Target, the ribonuclease P protein component from Moraxellaceae: MITDSNTSHPHTSHTYPKAHRLLTAKQFKRVFDMVQFKAHTTHLLAFVVCNDQEQARLGLAITKKKVPTAVARNRLKRRIRENFRLYHNLPAVDMVVIVKQSPNHVADVQLTAEIQLLLQKISKRSCLNVR

Starting antibody Fv, with VH and VL each numbered sequentially: VH: EVQLVESGGGLIQPGGSLRLSCVVSGFTYIFNLISWIRQAPGKGLEWVSVIYGDGRTYYADSVKGRFTISRDSSQNTLYLQMNSLRAEDTAVYYCARIFLGFDAWGQGTLVTVSS VL: DIQMTQSPSPLSASVGDRVTITCQASQDIDEDLNWYQQKPGKAPKLLIHDANSLQAGVPSRFSGSGSGTDFTFTISSLQPEDIATYYCQQDYGHIATFGGGTKVEIK

Modelled complex:
């Protein structure tokens, strides 16, 4: 996978770094146990907690019950990760995104718009306003 | 499946104290957000208190200063310490786990505050 | 704190009727609203979470809608086993609040 860095500082040529992902059950548990706010769109819900890192981190909890096929789940996961990676000015939060209603009937352009709306709602909320 | 069991209810006189326990068992992805919720006889549900994983606590105005929610160090038992009890605290007390709504409830324990 | 006003209370309907219960929040709570059913002598049971999402094992005749301040709970065709008291509950802040409840009875 190709790094997208062209800054004045050298960067390691790595894929989507672990610092941007919630990977462990403990990290997910922290988000749910310490939630500071939620953000809603038609099909998606995010649990959000402030972190002490320099960047936002994303976890996905997309269940077979809400999105039955592996193909649909993987499509949704890829779209969310792509939009998260490309979104500018996210605060230093951990977020876990879940599915409220199946987005199986939603066109790609509408799904992208919905994910961008979710991230916009998160970026407008401040950890200072919630504490 | 998450299971919650309350205990410690009973008959107490006004001004007295009582401590409720909520034992949490079963495997779950999330079980640290547990609230106390009460229901007076013939009345609706009233949220009482919650404790978060980072130790933050919140209380309904009706119990603030009199009730204290806490958790033991093993993290499987929650407590509600109820001091300066009043007749209007008479209720069935539930503990309930919130994740996507309060999706797991105990059976409740009855607290009766009467002279 | 956020107050939840629930109506009607009580409600009387016939089997097969469409039943509608409303809940109004004292401020914008986005979609952070849940619906519960409680039968006499039992703990409440979650039916709908986050305004419109049906909980597992809950019959499809139950539905919810709304956002902001105004929310609606619907039973599309009332069944005898649906006799219960129904509560809304906001989950927007750290202090939850319940509506006053709607007792649904069969006429």
């Amino acid at each position: 996978m190709i790094t997208d860095s062209n800054t004045s500082h050298p960067h390691t040529s790595h894929t989507y770094p672990k610092a941007h992902r919630l990977l462990t059950a403990k990290q997910f548990k922290r988000v749910f146990d310490m939630v500071q706010f939620k953000a809603h769109t038609t099909h998606l819900l995010a649990f959000v907690v402030c972190n002490d890192q320099e960047q936002a981190r994303l976890g996905l909890a997309i269940t077979k019950k809400k999105v039955p096929t592996a193909v649909a789940r993987n499509r949704l996961k890829r779209r969310i990760r792509e939009n998260f990676r490309l979104y500018h000015n996210l605060p230093a939060v951990d977020m876990v995104v879940i599915v409220k209603q199946s987005p199986n009937h939603v066109a790609d352009v509408q799904l992208t718009a919905e994910i961008q709306l979710l991230l916009q709602k998160i970026s407008k909320r401040s950890c200072l306003n919630v504490r | 499946e998450v299971q919650l069991v309350e205990s410690g209810g009973g008959l107490i006189q006004p001004g007295g104290s009582l401590r409720l326990s909520c034992v949490v068992s079963g495997f779950t992805y999330i079980f640290n957000l547990i609230s106390w919720i009460r229901q007076a006889p013939g009345k609706g549900l009233e949220w009482v208190s919650v404790i978060y994983g980072d130790g933050r606590t919140y209380y309904a105005d009706s119990v603030k200063g009199r009730f204290t929610i806490s958790r033991d160090s093993s993290q499987n038992t929650l407590y509600l310490q109820m001091n300066s009890l009043r007749a209007e605290d008479t209720a069935v007390y539930y503990c309930a786990r919130i994740f996507l709504g309060f999706d797991a409830w105990g059976q409740g324990t009855l607290v009766t505050v009467s002279s | 704190d956020i107050q939840m006003t629930q109506s009607p209370s009580p409600l009387s309907a016939s089997v097969g009727d469409r039943v509608t219960i409303t809940c109004q929040a004292s401020q914008d709570i986005d979609e952070d609203l849940n619906w519960y059913q409680q039968k006499p002598g039992k703990a409440p049971k979650l039916l709908i979470h986050d305004a419109n999402s049906l909980q597992a094992g809950v019959p499809s005749r139950f539905s919810g809608s709304g956002s902001g301040t105004d929310f609606t709970f619907t039973i599309s065709s009332l069944q005898p086993e649906d006799i219960a008291t129904y509560y809304c509950q906001q989950d927007y802040g750290h202090i939850a609040t319940f509506g006053g409840g709607t007792k649904v009875e069969i006429k």

All structures and binding effects described here are computed predictions, not measurements.

## Design 1: CDR-H1

Evaluating VH Phe31 to Thr suggests much better binding to the target. The phenylalanine has no stable contact, whereas threonine packs against target Phe32 and hydrogen-bonds to Asp33. With both a methyl and a hydroxyl, it appears well suited to these aromatic and acidic neighbors on a helix. This design becomes the incumbent.

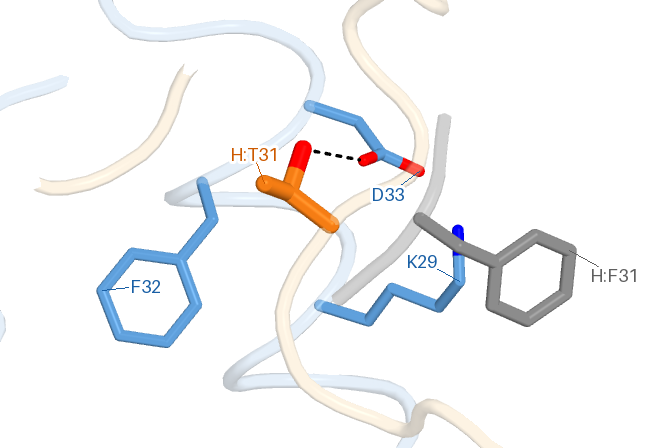
VH Phe31 to Thr near target Lys29, Phe32 and Asp33, with the old side chain gray, the new orange and the target blue. Here and below, any dashes link polar atoms that lie close in one sampled model; the discussion ignores those that don't recur across predictions.

## Design 2: CDR-H1 and CDR-H3

If VH Tyr29 to Ser and VH Phe99 to Leu are applied, binding is predicted to go down. Serine gives up a marginal contact with target Lys29. Leucine still meets target Phe32 and Phe47, perhaps fitting these rings less well than another ring does, though either replacement could be responsible. The incumbent stays.

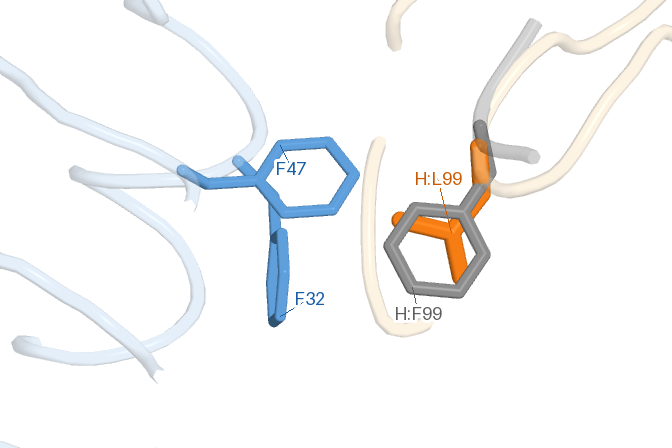
VH Phe99 to Leu beside target Phe32 and Phe47.

## Design 3: CDR-L3

With VL Tyr92 to Trp and VL His94 to Tyr, predicted affinity holds about level. Tryptophan rests against target Arg125, which tyrosine only grazes, and position 94 keeps its contact with target Gln36. Meanwhile, VL Asp30 loses its salt bridge to target Lys121, possibly offsetting the added packing. Neither replacement is kept.

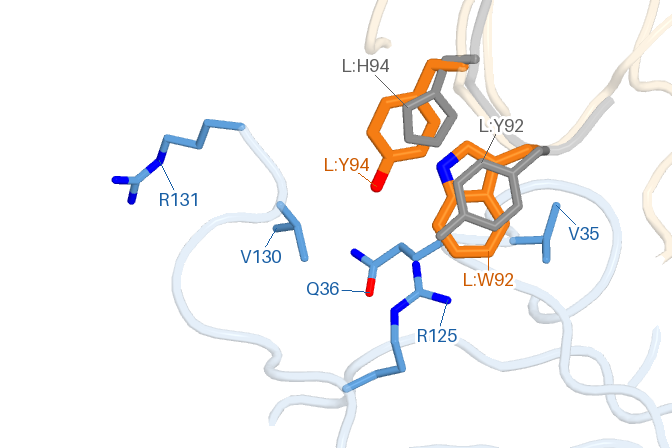
VL Tyr92 to Trp and His94 to Tyr near target Gln36 and Arg125.

## Design 4: CDR-H1 and CDR-H2

Setting VH Leu33 to Phe and VH Tyr52 to Asp against the incumbent gives the incumbent a large advantage in predicted binding. Position 33 trades target Asp33 for Met34 and Val35, while aspartate loses the tyrosine's packing on Met34. Two hydrogen bonds also disappear: VH Asn32 to target Asp33, and VH Arg56 to the Met34 backbone. The pair seems to disturb the fit around this helix and is dropped.

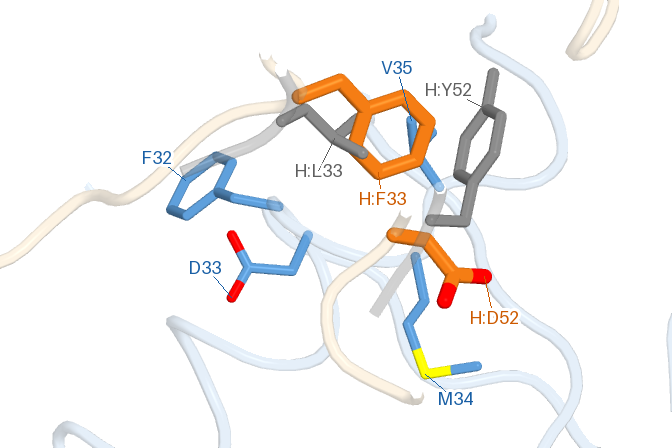
VH Leu33 to Phe and Tyr52 to Asp near target Asp33, Met34 and Val35.

## Design 5: CDR-H1 and CDR-L3

Modelling VH Tyr29 to Arg with VL Asp91 to Asn suggests essentially unchanged binding. Arginine, like tyrosine, only brushes target Lys29. Neutral asparagine forfeits a salt bridge to target Lys38, while VH Arg56 gains a hydrogen bond to the target's Val35 backbone. Lys38 has other acidic partners in VL Asp32 and Asp50, which may soften the loss. The incumbent remains.

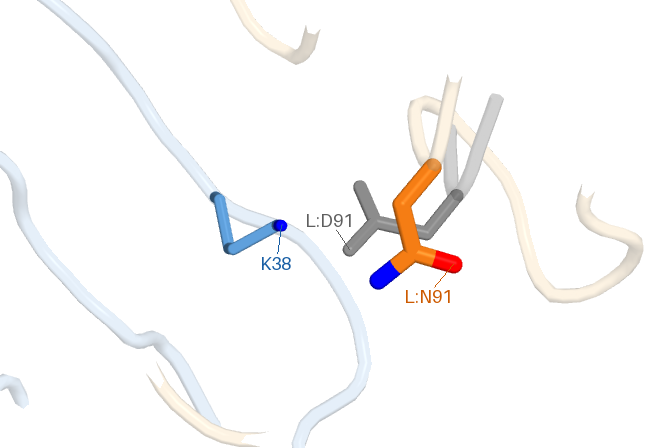
VL Asp91 to Asn beside target Lys38.

## Design 6: CDR-L1 and CDR-L3

If VL Asp32 to Ser and VL His94 to Tyr are introduced, binding is expected to go up. Serine surrenders a salt bridge to target Lys38 and a hydrogen bond to His40, but VL Asp30 and Asp50 each gain a hydrogen bond to that histidine. Tyrosine adds target Leu128 to the existing Gln36 contact. Thinning the cluster of carboxylates may help the remaining ones engage, although neither replacement is tested alone. Both enter the new incumbent.

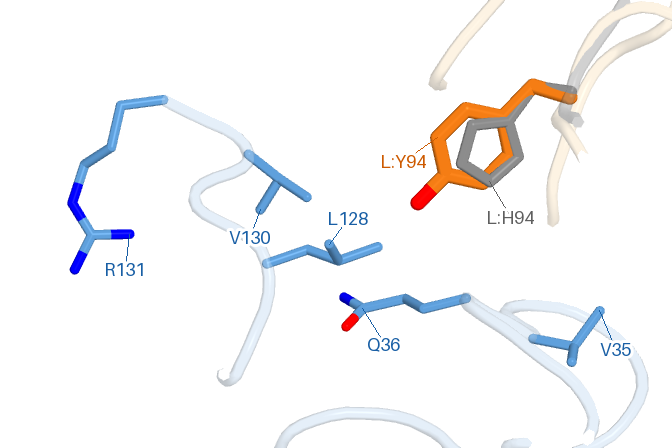
VL His94 to Tyr near target Gln36 and Leu128.

## Design 7: CDR-H3 and CDR-L1

When VH Phe99 to Gly and VL Glu31 to Phe go into the binder, predicted affinity falls sharply. No reliable complex emerges, so only the old contacts offer clues. Glycine removes the ring that meets target Phe32 and Phe47. Phenylalanine puts a bulky, uncharged group where glutamate lies against target His40 and pairs with Lys100. Both are discarded.

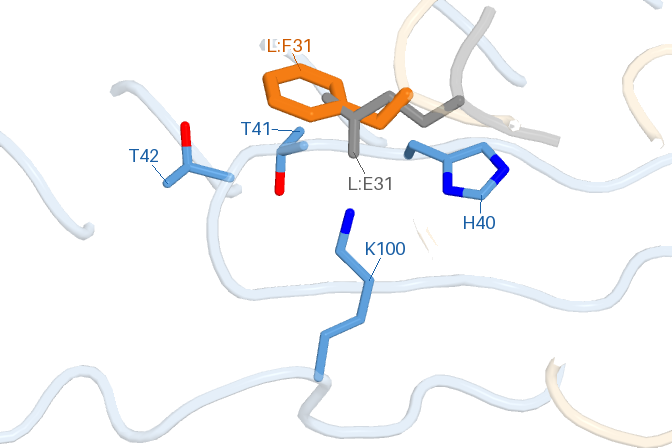
VL Glu31 to Phe near target His40, Thr42 and Lys100.

## Design 8: CDR-H2 and CDR-L3

Comparing VH Tyr52 to Met plus VL Asp91 to Glu with the incumbent, predicted binding favors the incumbent. Methionine preserves the packing on target Met34, and glutamate the salt bridge to Lys38. Elsewhere, VH Arg56 loses target Val130 and VL Tyr94 loses Leu128. Chemically conservative replacements may thus still shift their neighbors, and these are not retained.

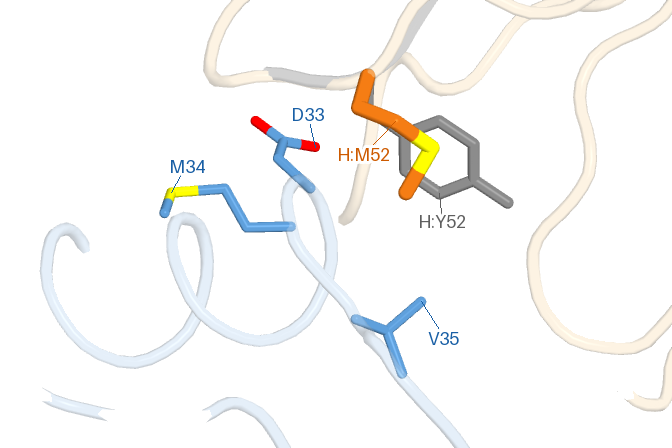
VH Tyr52 to Met near target Asp33, Met34 and Val35.

## Design 9: CDR-H2

Assessing VH Asp54 to Gly suggests poorer binding. Aspartate packs against target Met34, which glycine scarcely reaches. VH Arg56 loses its hydrogen bond to the Met34 backbone and its contact with target Val130, and VL Tyr94 leaves target Leu128. New packing between VH Leu33 and target Asp33 evidently does not compensate. The aspartate may help position its loop, and it stays.

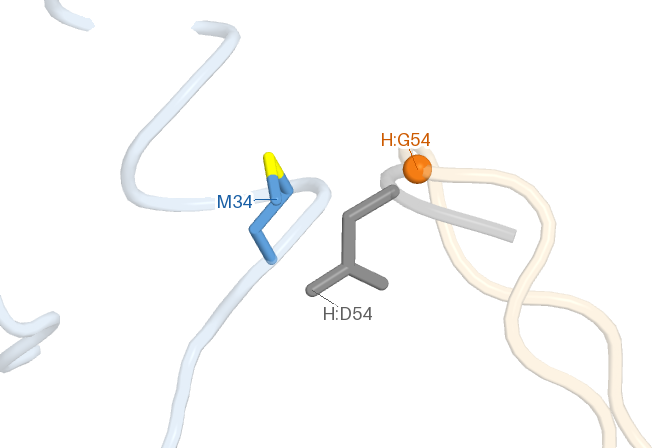
VH Asp54 to Gly beside target Met34.

## Design 10: CDR-L1 and CDR-L2

If VL Asp30 to Tyr and VL Ser53 to Lys are applied, predicted binding drops steeply, with no dependable pose. In the incumbent, the aspartate hydrogen-bonds to target His40 and pairs with Lys121, while the serine packs against target Lys100 and bonds to its backbone. Removing an acid and adding a base plausibly suits this lysine-rich surface poorly. The incumbent stands.

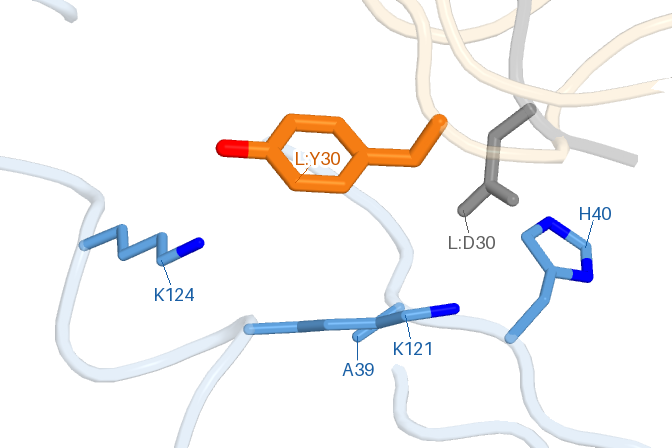
VL Asp30 to Tyr near target His40 and Lys121.

## Design 11: CDR-L1 and CDR-L3

When VL Glu31 to Gly and VL Tyr94 to Asn are made, predicted affinity rises. Glycine abandons the salt bridge to target Lys100 but hydrogen-bonds to His40 through its own backbone. Asparagine keeps only faint contact with target Gln36 and Leu128. VL Asn52 exchanges a hydrogen bond to target Gln101 for one to the Thr42 backbone, VH Arg56 bonds to the target's Val35 backbone, and VH Leu33 packs against target Asp33. Smaller residues may allow closer seating, though the credit cannot be divided. This design becomes the incumbent.

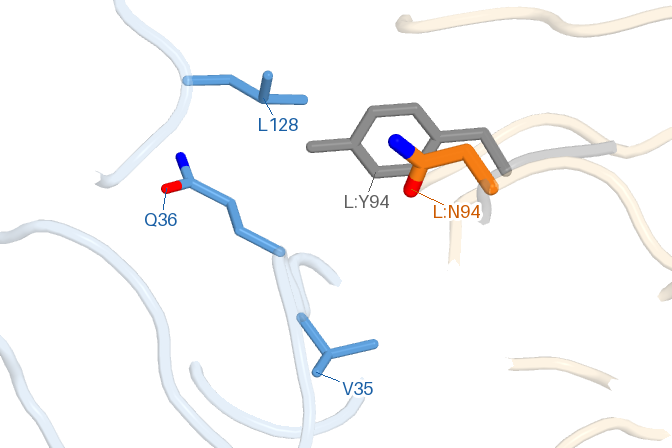
VL Tyr94 to Asn near target Gln36 and Leu128.

## Design 12: CDR-H2 and CDR-L1

Between VH Tyr52 to Val with VL Gly31 to Asn and the incumbent, predicted binding strongly favors the incumbent. The variant has no credible pose. The tyrosine only skims target Asp33 and Val35 by this stage, whereas the glycine's backbone bonds to target His40. A side chain there might obstruct that approach, but the valine could also contribute. Neither is adopted.

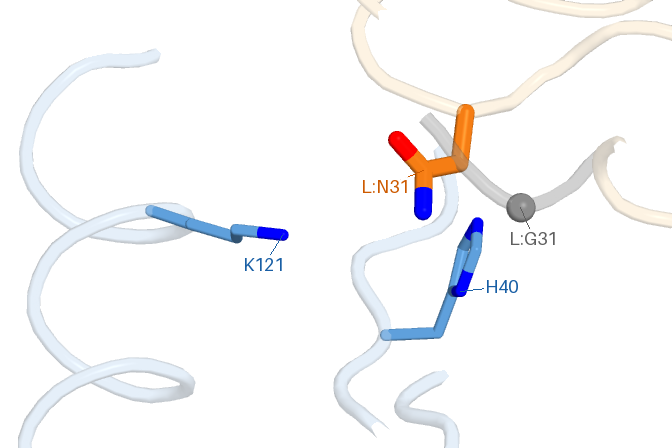
VL Gly31 to Asn near target His40 and Lys121.

## Design 13: CDR-L1

Modelling VL Asp30 to Asn with VL Ser32 to Asp suggests far poorer binding, and the complex cannot be placed with confidence. Asparagine lacks the charge with which aspartate pairs with target Lys121 while also bonding to His40. Position 32, in light contact with target Lys38 and His40, accommodates aspartate in earlier designs. Suspicion therefore leans toward position 30, although aspartate at 32 may no longer fit. The incumbent is kept.

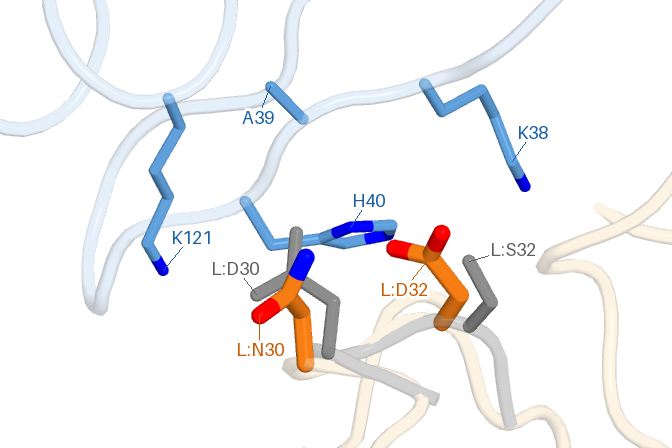
VL Asp30 to Asn and Ser32 to Asp, overlaid on the earlier design's pose, near target Lys38, His40 and Lys121.

## Design 14: CDR-L2 and CDR-L3

If VL Leu54 to Asp and VL Tyr92 to Thr are applied, binding is predicted to stay roughly flat. Position 54 bonds to target Lys66 through its own backbone, which either residue can supply. Threonine loses the tyrosine's packing on target Arg125, apparently a minor contact. The incumbent is unchanged.

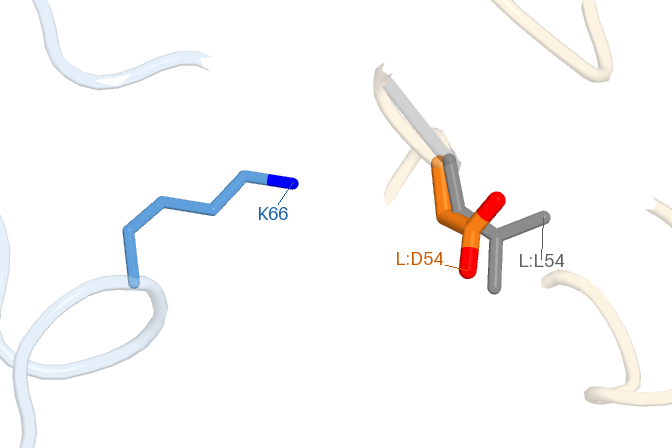
VL Leu54 to Asp beside target Lys66.

## Design 15: CDR-H1 and CDR-H2

With VH Asn32 to His and VH Tyr52 to Lys, predicted affinity falls. Histidine keeps the backbone hydrogen bond to target Asp33 and adds a bond to Lys29, while lysine, like tyrosine, hardly meets target Asp33 and Val35. However, VH Ile30 leaves target Phe32, and VH Arg56 loses its bonds to the target backbone at Met34 and Val35. These losses probably outweigh the gain, and the incumbent stays.

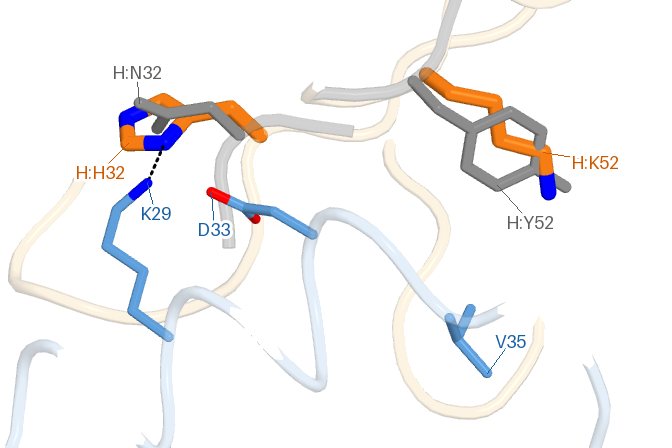
VH Asn32 to His and Tyr52 to Lys near target Lys29, Asp33 and Val35.

## What the target favors

Design 11 is the best overall, with a confidently modelled interface and much better predicted binding than the start. It carries VH Phe31 to Thr, VL Glu31 to Gly, VL Asp32 to Ser and VL His94 to Asn.

Final sequence: VH: EVQLVESGGGLIQPGGSLRLSCVVSGFTYITNLISWIRQAPGKGLEWVSVIYGDGRTYYADSVKGRFTISRDSSQNTLYLQMNSLRAEDTAVYYCARIFLGFDAWGQGTLVTVSS VL: DIQMTQSPSPLSASVGDRVTITCQASQDIDGSLNWYQQKPGKAPKLLIHDANSLQAGVPSRFSGSGSGTDFTFTISSLQPEDIATYYCQQDYGNIATFGGGTKVEIK

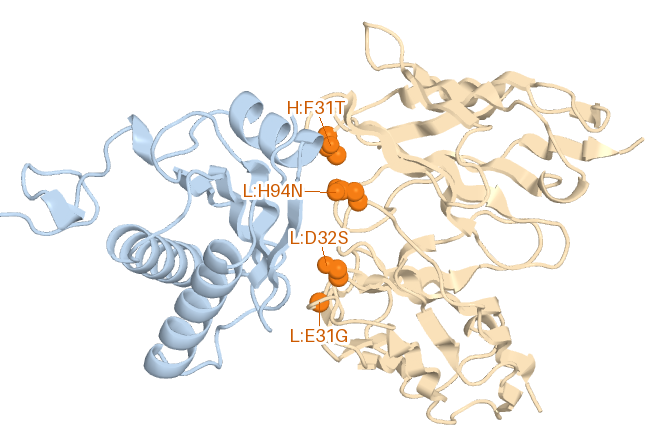
The final complex, with the target pale blue, the binder pale orange and side chains that differ from the start as orange spheres.

Around target Phe32, Asp33 and Met34, the predictions favor a small hydroxyl-bearing residue at VH 31, the only gain traced to a single replacement. They also favor keeping VH Asp54 and Arg56 against Met34, and aromatic VH Phe99 against target Phe32 and Phe47. Every design replacing VH Tyr52 fares worse, though each carries a second change.

Around target Lys38, His40 and Lys121, the predictions favor acids at VL 30 and 50, with glycine at VL 31 and serine at VL 32. VL Asn52 and Ser53 supply compact polar contacts near target Lys100 and Gln101, while VL 54, 92 and 94 appear more tolerant. The changes to avoid, judging mostly from paired replacements, are removing the charge at VL 30, adding bulk at VL 31, shrinking VH 99, and disturbing the hydrogen bonds from VH Arg56 to the target backbone.